# A nanobody against Cag_1190, replacement by replacement

The starting design is a nanobody (VHH) of 121 residues, and the prediction gives it no settled place on its target, the nucleoid-associated protein Cag_1190 from Chlorobium chlorochromatii.

Target sequence: MAMPNLGDMMKQIQQAGEKMQEVQKQLERLVAHGEAGGGMVKATVSGKQKLLSLAIDPEIMDDYEMVQDLVVAAVNSALDASLKLAQDEIGKVTGGMMNPTELLKNLNLGQ

Starting design: ELQLVESGGGLVQAGGSLTVSCAASGFTFSSLSLGWSRQAPGKERELVAGIWLKGFTIYADTVKGRFTISRDNAKNTLYLQMNSLKPEDTAMYYCARVRFAYTGELVFDYWGQGTQVTVSG

Co-folded model of the target and the binder:
């Protein structure tokens, strides 16, 4: 009867946990940018997909419908860029040993 | 409820000029972001121009420098002045409410029956 080596299994679990913690630390430090309306609205988002800042061109501030539309577009652009940066960072940290898409799902980003 | 009625279309020679207009009713005109789209036979409807509340404008690359969009809030009327017309500009021209979608792309809603512009020669 061939039984799995419990010591090797526990090492694999510990190594995966350490890589997961490293990934989370690196993602928190990443910053991604998005824009809309030819740059009239710019958004900044973290690697964990948290909105950090908005910059809105003063020329459009009185056009509330345009501001609302462009803010939504800029934030979504920044979130897309953040996802790409996170995927690339996971590739670097794990040496390509983990699937970036599945790892991001397991980190519960953007629930 | 918003009603948009286009007018001013017709037959014009290549190189000529034409102004189409759009009368809006049933809504506060000055609160609308409006635009023009067009559809040629066998083609999809495409953006021509848009104008926002404070005068920001967008034009399709194919009409830049030739077409001018404007609005007159006192008359509740949107205009498209078309200069240096080409046979490729032949289409049904529609007035519509215009918005930016969440992707940053332009989308239309609330459009009228259209006005035909035909450019010969």
């Amino acid at each position: 009867m061939a039984m799995p080596n419990l010591g090797d299994m526990m090492k694999q679990i510990q190594q995966a946990g350490e890589k997961m913690q490293e990934v989370q630390k690196q993602l928190e430090r990443l910053v991604a940018h998005g824009e809309a309306g030819g740059g009239m609205v710019k958004a900044t988002v973290s690697g964990k997909q948290k909105l950090l800042s908005l910059a809105i061109d003063p020329e459009i501030m009185d056009d509330y419908e345009m501001v609302q539309d462009l803010v939504v577009a800029a934030v979504n652009s920044a979130l897309d860029a953040s996802l790409k940066l996170a995927q690339d960072e996971i590739g670097k940290v794990t040496g390509g040993m983990m699937n970036p898409t599945e790892l991001l799902k397991n980190l519960n980003l953007g629930q | 409820e918003l009603q948009l009625v286009e007018s001013g279309g017709g037959l014009v020679q290549a190189g000529g000029s034409l102004t189409v207009s759009c009368a809006a009713s049933g809504f506060t005109f000055s609160s609308l972001s409006l635009g023009w789209s067009r559809q040629a036979p066998g083609k999809e409807r495409e953006l021509v121009a848009g104008i926002w509340l404070k005068g920001f404008t967008i034009y399709a690359d194919t009409v830049k420098g030739r077409f001018t969009i404007s609005r007159d809030n006192a008359k509740n009327t949107l205009y498209l002045q078309m200069n240096s017309l080409k046979p490729e500009d032949t289409a049904m021209y529609y007035c519509a409410r215009v918005r930016f979608a969440y992707t940053g792309e332009l989308v239309f809603d609330y459009w009228g029956q259209g006005t035909q512009v035909t450019v010969s020669g």

Every structure here, and every gain, loss or tie, is a computational estimate rather than a measurement. Residues are numbered sequentially along each chain, without an antibody numbering scheme. Each step makes a few replacements in the binding loops (CDR1, CDR2 and CDR3) of the current lead, meaning the best design so far, and is judged against it.

## The three binding loops

Step 1 changes the binder's serine 33 to aspartate, leucine 53 to arginine and phenylalanine 56 to valine. It ranks as poorly as the start. With an acid added to CDR1, and a base added and a ring removed in CDR2, the nanobody still has no reliable placement.

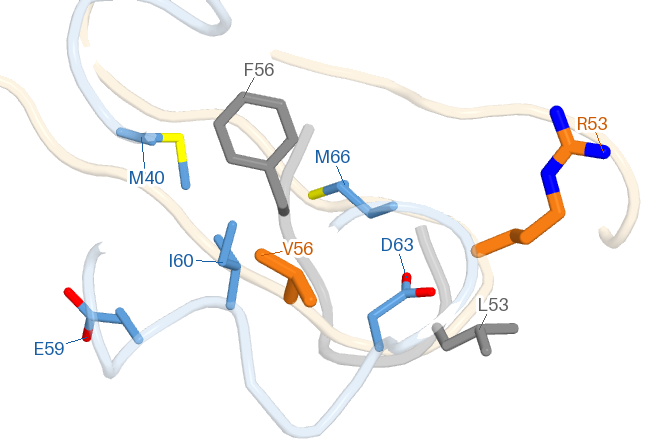
Phenylalanine 56 to valine and leucine 53 to arginine, with old side chains in gray, new ones in orange, and target residues including Met40, Asp63 and Met66 in blue. Dashes in these pictures mark polar contacts in a single prediction; the text counts only contacts that most of the models share.

Step 2 takes tryptophan 52 to arginine and leucine 53 to histidine in CDR2, and arginine 99 to histidine in CDR3. By the score, nothing changes. CDR2 becomes more polar, but no dependable interface emerges.

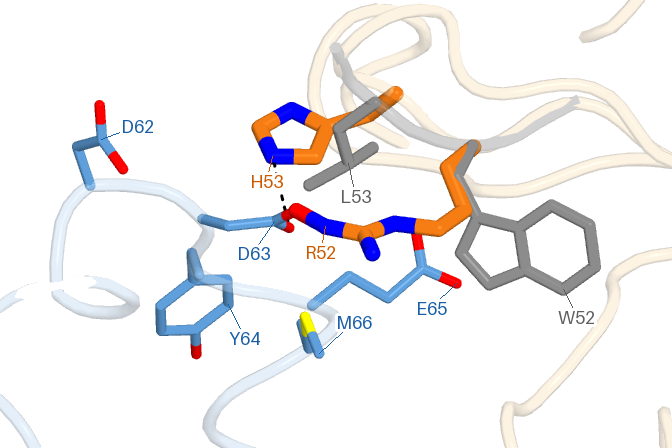
Leucine 53 to histidine and tryptophan 52 to arginine near target residues Asp62 to Met66, with the old binder overlaid on the new pose.

Step 3 stays within CDR3: arginine 97 to histidine, arginine 99 to asparagine and phenylalanine 100 to lysine. The calculation favors it no more than the start. The loop loses some positive charge and an aromatic ring, and its position on the target remains uncertain.

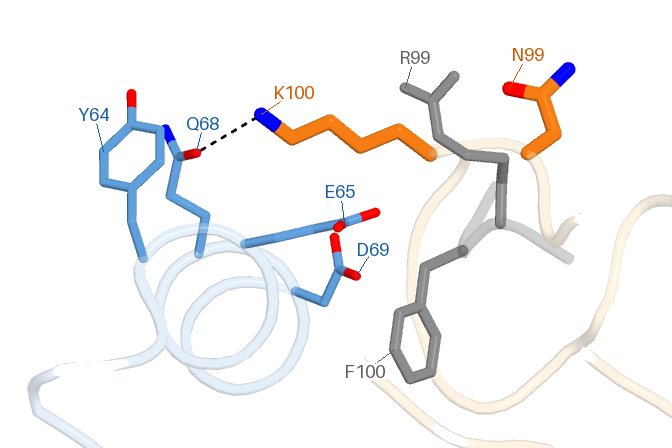
Phenylalanine 100 to lysine and arginine 99 to asparagine, in an overlay with target Tyr64, Glu65, Gln68 and Asp69.

In step 4 the replacements are leucine 53 to lysine and phenylalanine 100 to glutamine. The ranking stays equally poor. Trading these hydrophobic side chains for flexible polar ones yields no contacts worth interpreting, and the starting design remains the current lead.

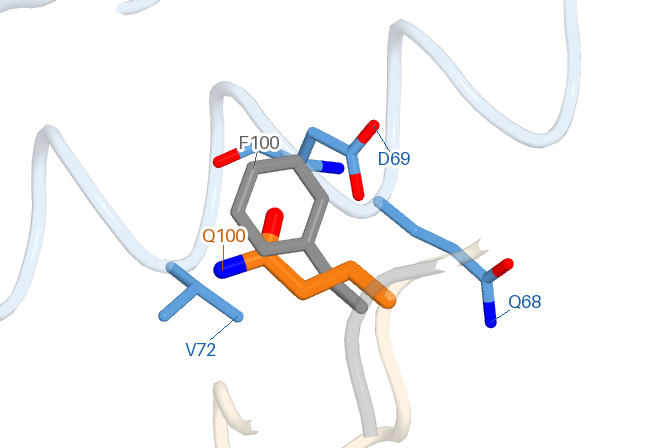
Phenylalanine 100 to glutamine, in an overlay with target Gln68, Asp69 and Val72.

## CDR2 and the middle of CDR3

Step 5 changes leucine 53 to alanine, lysine 54 to arginine and tyrosine 102 to proline. Predicted affinity increases greatly, and this becomes the current lead. The nanobody now settles on the target's acidic loop at Asp62 and Asp63 and on the helix that follows. In CDR2, Arg54 lies against those aspartates and makes a backbone hydrogen bond with Asp63, which Ala53 only grazes. In CDR3, Pro102 makes a backbone hydrogen bond with target Asn76.

Arginine's broad, positively charged head suits an acidic loop, and proline may restrict CDR3 to a useful shape. This step alone cannot divide the credit among the three replacements.

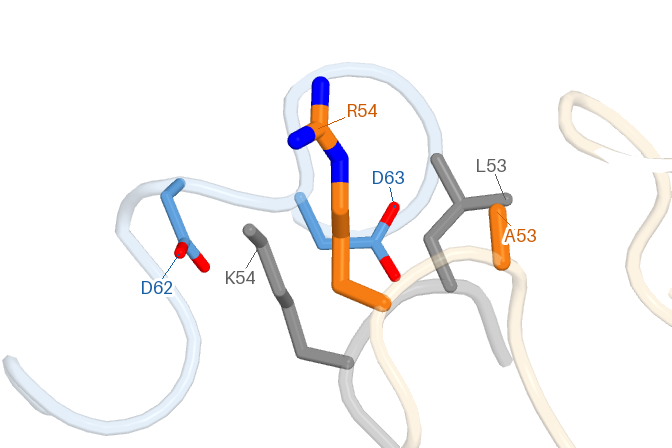
Lysine 54 to arginine and leucine 53 to alanine beside target Asp62 and Asp63.

Step 6 takes tryptophan 52 to arginine, arginine 99 to asparagine and proline 102 to tryptophan. It ranks far worse. In the lead, Trp52 rests on target Met66, and Arg99 forms salt bridges with target Glu65 and Asp69, whereas the variant has no defined binding mode. Giving up hydrophobic packing and charge pairing together is a plausible cause, though the change at 102 may contribute.

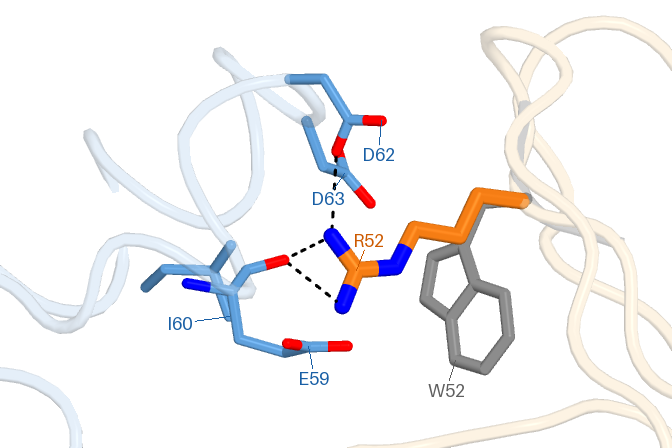
Tryptophan 52 to arginine, in an overlay with target Glu59, Ile60, Asp62 and Asp63.

Step 7 combines serine 33 to histidine, phenylalanine 56 to valine and threonine 103 to isoleucine. The calculation strongly disfavors it, and the placement becomes unreliable. The lead's Phe56 covers target Met40 and Met66, while Ser33 and Thr103 just brush target Glu65 and Ala73, respectively. Methionines pack well against aromatic rings, and valine may be too short to reach them. Histidine could also crowd position 33.

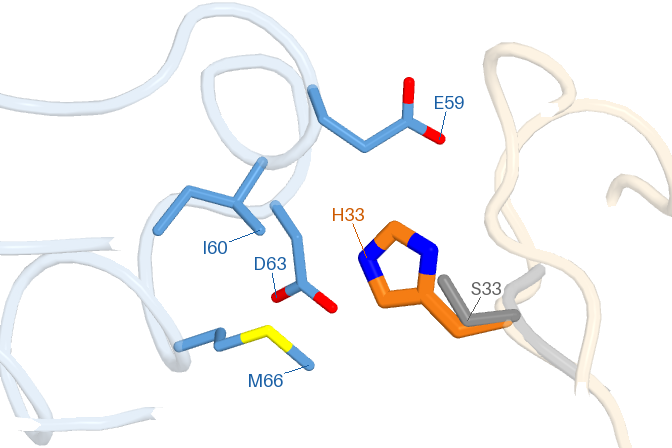
Serine 33 to histidine, in an overlay with target Glu59, Ile60, Asp63 and Met66.

## The target's acidic loop and adjoining helix

Step 8 returns arginine 54 to lysine and changes proline 102 to threonine. The result is far inferior by the score. The lead uses these positions to meet opposite ends of the site, target Asp62 and Asp63 at one and Asn76 at the other. Disturbing both ends may be why the variant cannot be placed with confidence.

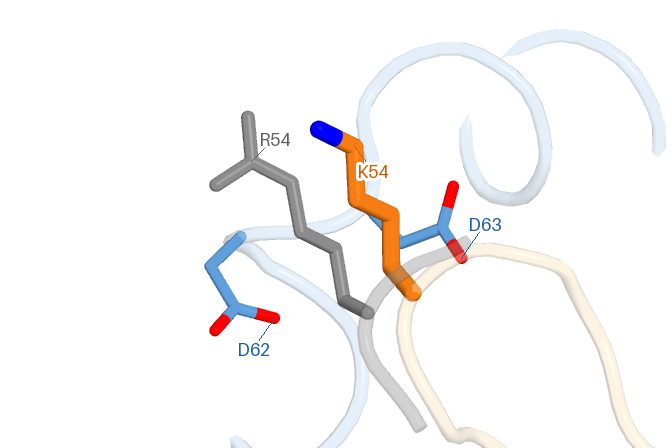
Arginine 54 to lysine beside target Asp62 and Asp63.

Step 9 pairs arginine 54 to lysine with proline 102 to tyrosine. Predicted affinity decreases, although the nanobody stays on its site. Lys54 keeps the contacts arginine made, but Tyr102 only skims target Val72, Ala73 and Asn76, without the hydrogen bond. The binder's Arg99 also loses its salt bridges with target Glu65 and Asp69, suggesting that the effect spreads along CDR3.

This variant differs from the start only by Ala53, so that replacement is enough to give a defined pose. It differs from step 8 only at 102, where tyrosine is evidently better tolerated than threonine.

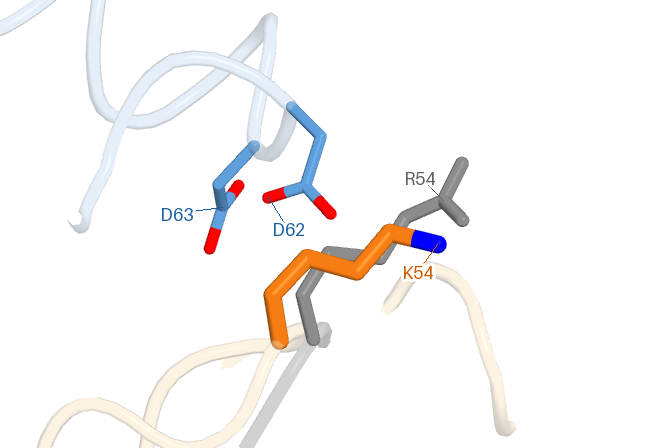
Arginine 54 to lysine, with Asp62 and Asp63 of the target.

In step 10 the replacements are arginine 54 to valine and phenylalanine 100 to alanine. It ranks much worse, with no trustworthy pose. The lead's Phe100 lies across Met66, Asp69 and Leu70 on the target helix. Alanine cannot cover that surface and valine offers the acidic loop no charge, so either loss could be responsible.

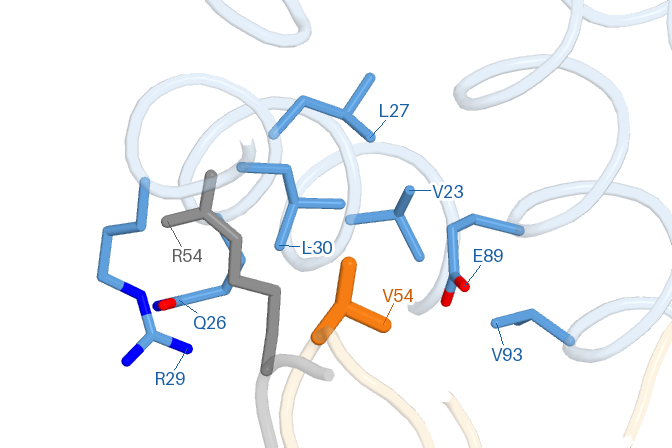
Arginine 54 to valine, in an overlay with target residues including Gln26, Leu27, Leu30 and Glu89.

Step 11 changes alanine 53 to isoleucine, arginine 54 to lysine and proline 102 to tyrosine. The calculation disfavors it. Ile53 packs against target Asp63 and Tyr64 and makes a backbone hydrogen bond with Asp63. The binder's Trp52 also reaches Asp63, and its Arg97 gains a salt bridge with target Glu65. Against that, the hydrogen bonds from positions 54 and 102 disappear. Added contacts need not improve a design, and as in step 9, the pairing of Lys54 with Tyr102 is the likely cost.

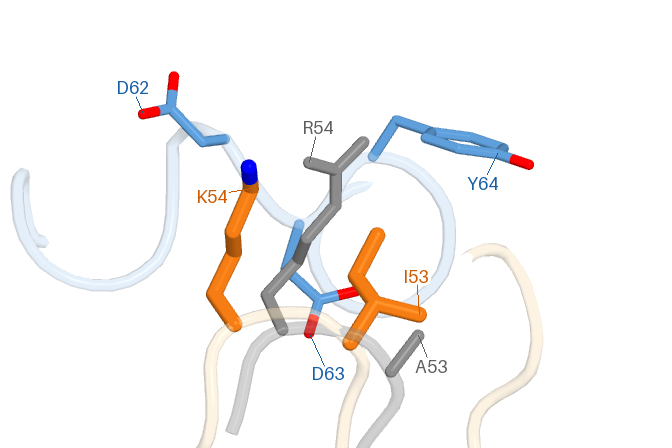
Arginine 54 to lysine and alanine 53 to isoleucine beside target Asp62, Asp63 and Tyr64.

Step 12 takes alanine 53 to tyrosine, arginine 99 to lysine and phenylalanine 100 to methionine. Predicted affinity decreases sharply, and no clear pose survives. Position 99 stays positive and 100 stays hydrophobic, so the target helix may need the particular shapes of arginine and phenylalanine. Alternatively, tyrosine may not fit beside target Asp63.

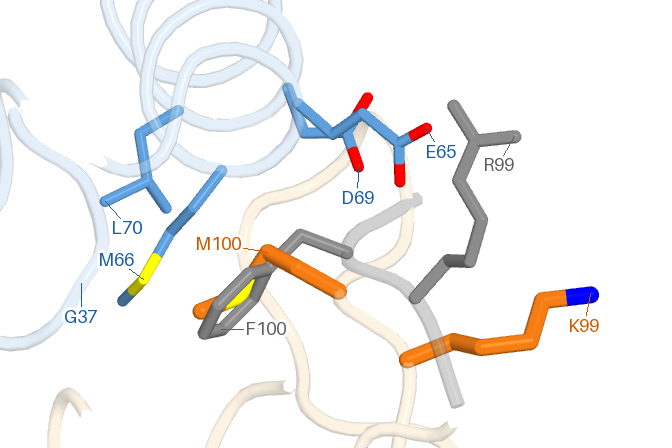
Phenylalanine 100 to methionine and arginine 99 to lysine, with target residues including Glu65, Met66, Asp69 and Leu70.

Step 13 combines tryptophan 52 to methionine, arginine 54 to histidine and arginine 99 to histidine. By the score it is greatly inferior, and its placement is uncertain. Histidine is shorter than arginine and mostly uncharged at neutral pH, so it probably serves the target's acids poorly. The large ring over target Met66 is removed as well.

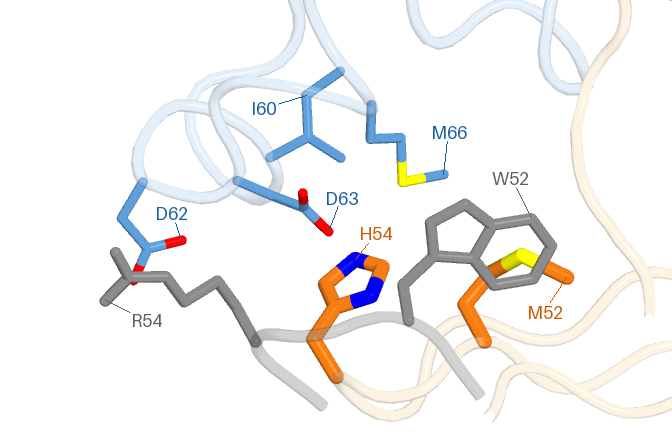
Arginine 54 to histidine and tryptophan 52 to methionine, with target Ile60, Asp62, Asp63 and Met66.

## Around the target's methionines and Glu65

Step 14, still working from the step 5 design, changes phenylalanine 56 to tyrosine and alanine 101 to glycine. It ranks better and becomes the current lead. Tyr56 keeps an aromatic ring on target Met40 and Met66 and adds a hydroxyl. Gly101 lightly touches target Ala73, as alanine did, and now Asp69 too. The contacts change too little to explain the gain or assign it to either replacement.

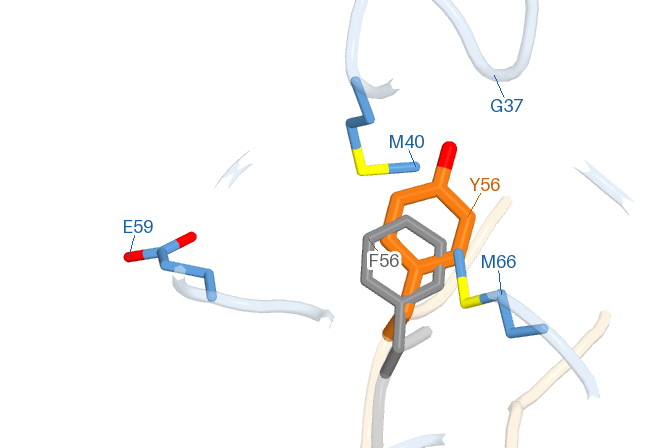
Phenylalanine 56 to tyrosine, with target Gly37, Met40, Glu59 and Met66.

Step 15 takes leucine 32 to isoleucine and serine 33 to glycine in CDR1, and aspartate 109 to serine in CDR3. The calculation favors it, and all three pass into the new lead. Ile32 comes just within reach of target Glu65, Gly33 keeps serine's glancing contact with it, and position 109 has no steady contact before or after.

The clearest change is indirect: the binder's Arg97 gains a salt bridge with Glu65. Glycine may make room for it, or removing Asp109 may free it from a competing charge. A less negative binder should also suit this acidic site.

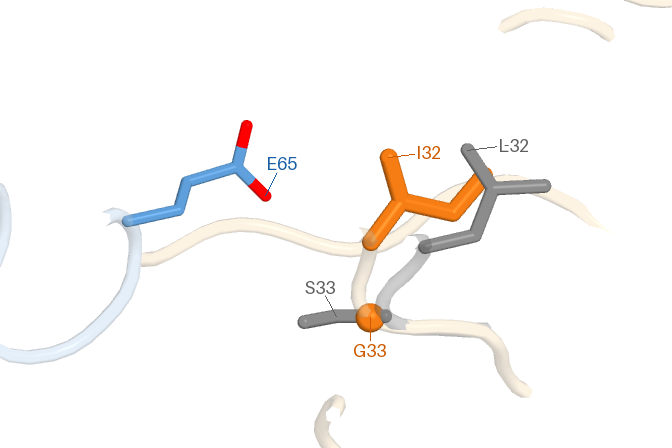
Serine 33 to glycine and leucine 32 to isoleucine beside target Glu65.

## The charged contacts of CDR2 and CDR3

Step 16 changes serine 30 to lysine, tryptophan 52 to tyrosine and arginine 54 to lysine. There is a large decrease in predicted affinity, and the pose is no longer dependable. In the current lead, Arg54 has a salt bridge with target Asp62 alongside its earlier contacts, and Trp52 still rests on target Met66. Ser30 has no consistent partner, so suspicion falls mainly on the other two replacements, conservative as they look.

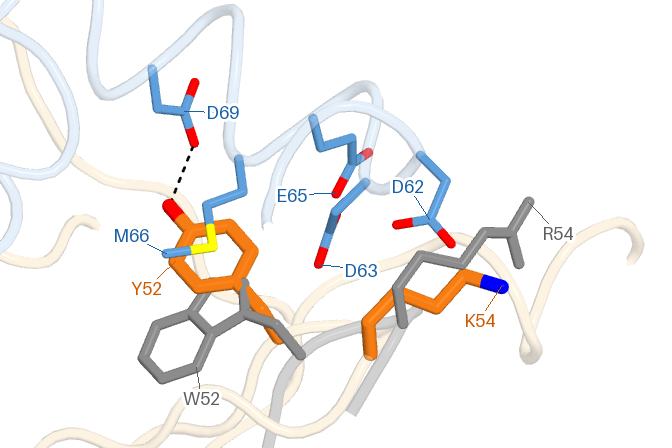
Arginine 54 to lysine and tryptophan 52 to tyrosine, with target residues including Asp62, Asp63 and Met66.

In step 17 the replacements are isoleucine 32 to lysine, alanine 53 to histidine and arginine 99 to lysine. It ranks far worse, though it stays on the site. Lys99 keeps the salt bridge with target Asp69 but loses Glu65, which Lys32 only brushes. His53 keeps the backbone hydrogen bond that the lead's Ala53 makes with target Asp63 and also presses against that residue, while Arg54 loses its hold there.

New packing of the binder's Phe100 on Asp69 does not compensate. The likely reading is that histidine displaces its neighbor, and that lysine's compact amino group cannot span the acids as arginine's guanidinium does.

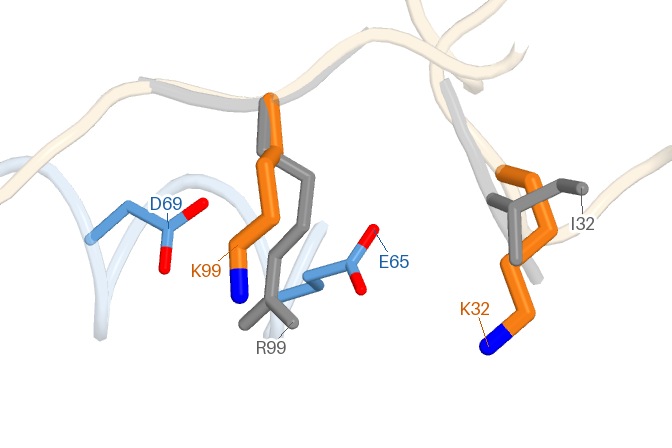
Arginine 99 to lysine and isoleucine 32 to lysine, with target Glu65 and Asp69.

Step 18 combines arginine 54 to asparagine, arginine 99 to lysine and phenylalanine 100 to asparagine. It is heavily disfavored by the calculation, and no convincing placement remains. Asparagine can supply neither the salt bridge with target Asp62 nor a hydrophobic face for target Met66 and Leu70, which probably compounds any cost of Lys99.

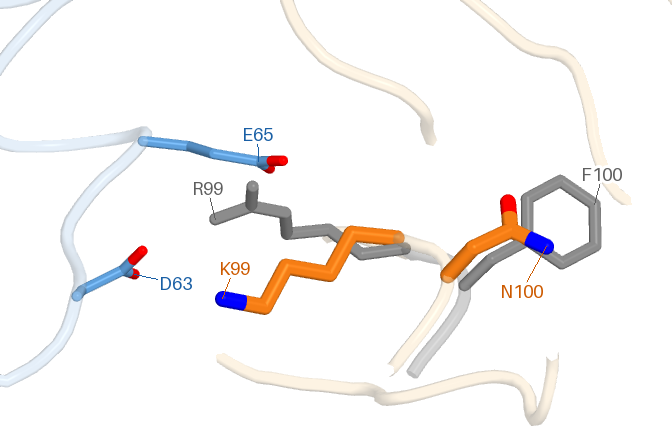
Arginine 99 to lysine and phenylalanine 100 to asparagine, in an overlay with target Asp63 and Glu65.

Step 19 changes arginine 54 to lysine and proline 102 to tryptophan. It is inferior by the score. Trp102 keeps the backbone hydrogen bond with target Asn76 and adds packing on Val72, so that bond does not require proline. The binder's Phe100 also gains packing on target Asp69. Lys54 stays against the acidic loop but lacks the salt bridge with Asp62, a plausible cause of the decrease, although losing proline's rigidity may matter too.

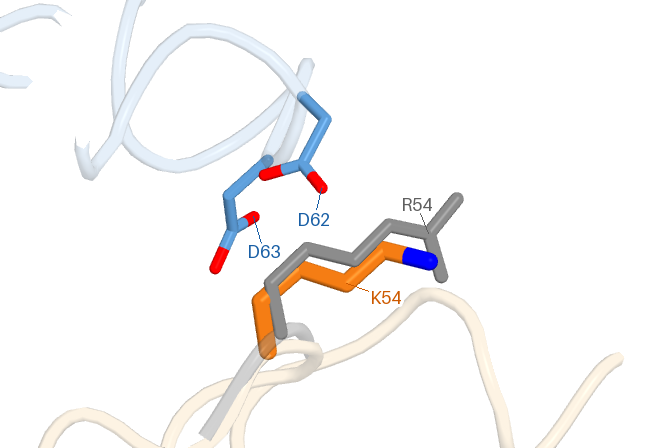
Arginine 54 to lysine next to target Asp62 and Asp63.

## The whole interface

The best design overall is the one from step 15: ELQLVESGGGLVQAGGSLTVSCAASGFTFSSIGLGWSRQAPGKERELVAGIWARGYTIYADTVKGRFTISRDNAKNTLYLQMNSLKPEDTAMYYCARVRFGPTGELVFSYWGQGTQVTVSG

It differs from the start by Ile32, Gly33, Ala53, Arg54, Tyr56, Gly101, Pro102 and Ser109. It ranks far better than the start, and its interface is predicted with moderate confidence.

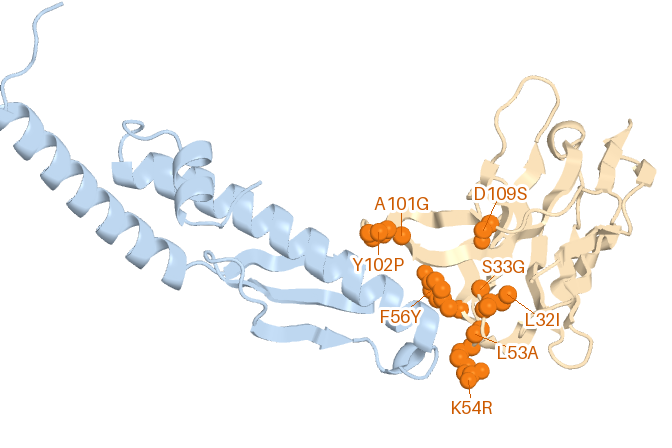
The final complex, with the target in pale blue, the binder in pale orange and the side chains that differ from the start as orange spheres.

The predictions favor a binder that meets this target's acids with arginines: Arg54 on the loop at Asp62 and Asp63, Arg97 on Glu65, and Arg99 across Glu65 and Asp69. They favor aromatic rings on the target's neighboring hydrophobic surface: Trp52 on Met66, Tyr56 on Met40 and Met66, and Phe100 on Met66 and Leu70. Backbone hydrogen bonds secure the ends of the site, from Ala53 to target Asp63 and from Pro102 to target Asn76. Glycines at binder positions 33 and 101 and a neutral residue at 109 accompany the later gains.

The calculation disfavors designs that replace Arg54 or Arg99, even with lysine, that give up Trp52, Phe100 or the ring at 56, or that put larger side chains at 53 or 102. Because these replacements come in groups, the case for any one position is largely inferred. The overall pattern is firmer: predicted affinity is highest when arginines reach the target's acids and aromatic rings cover its methionines.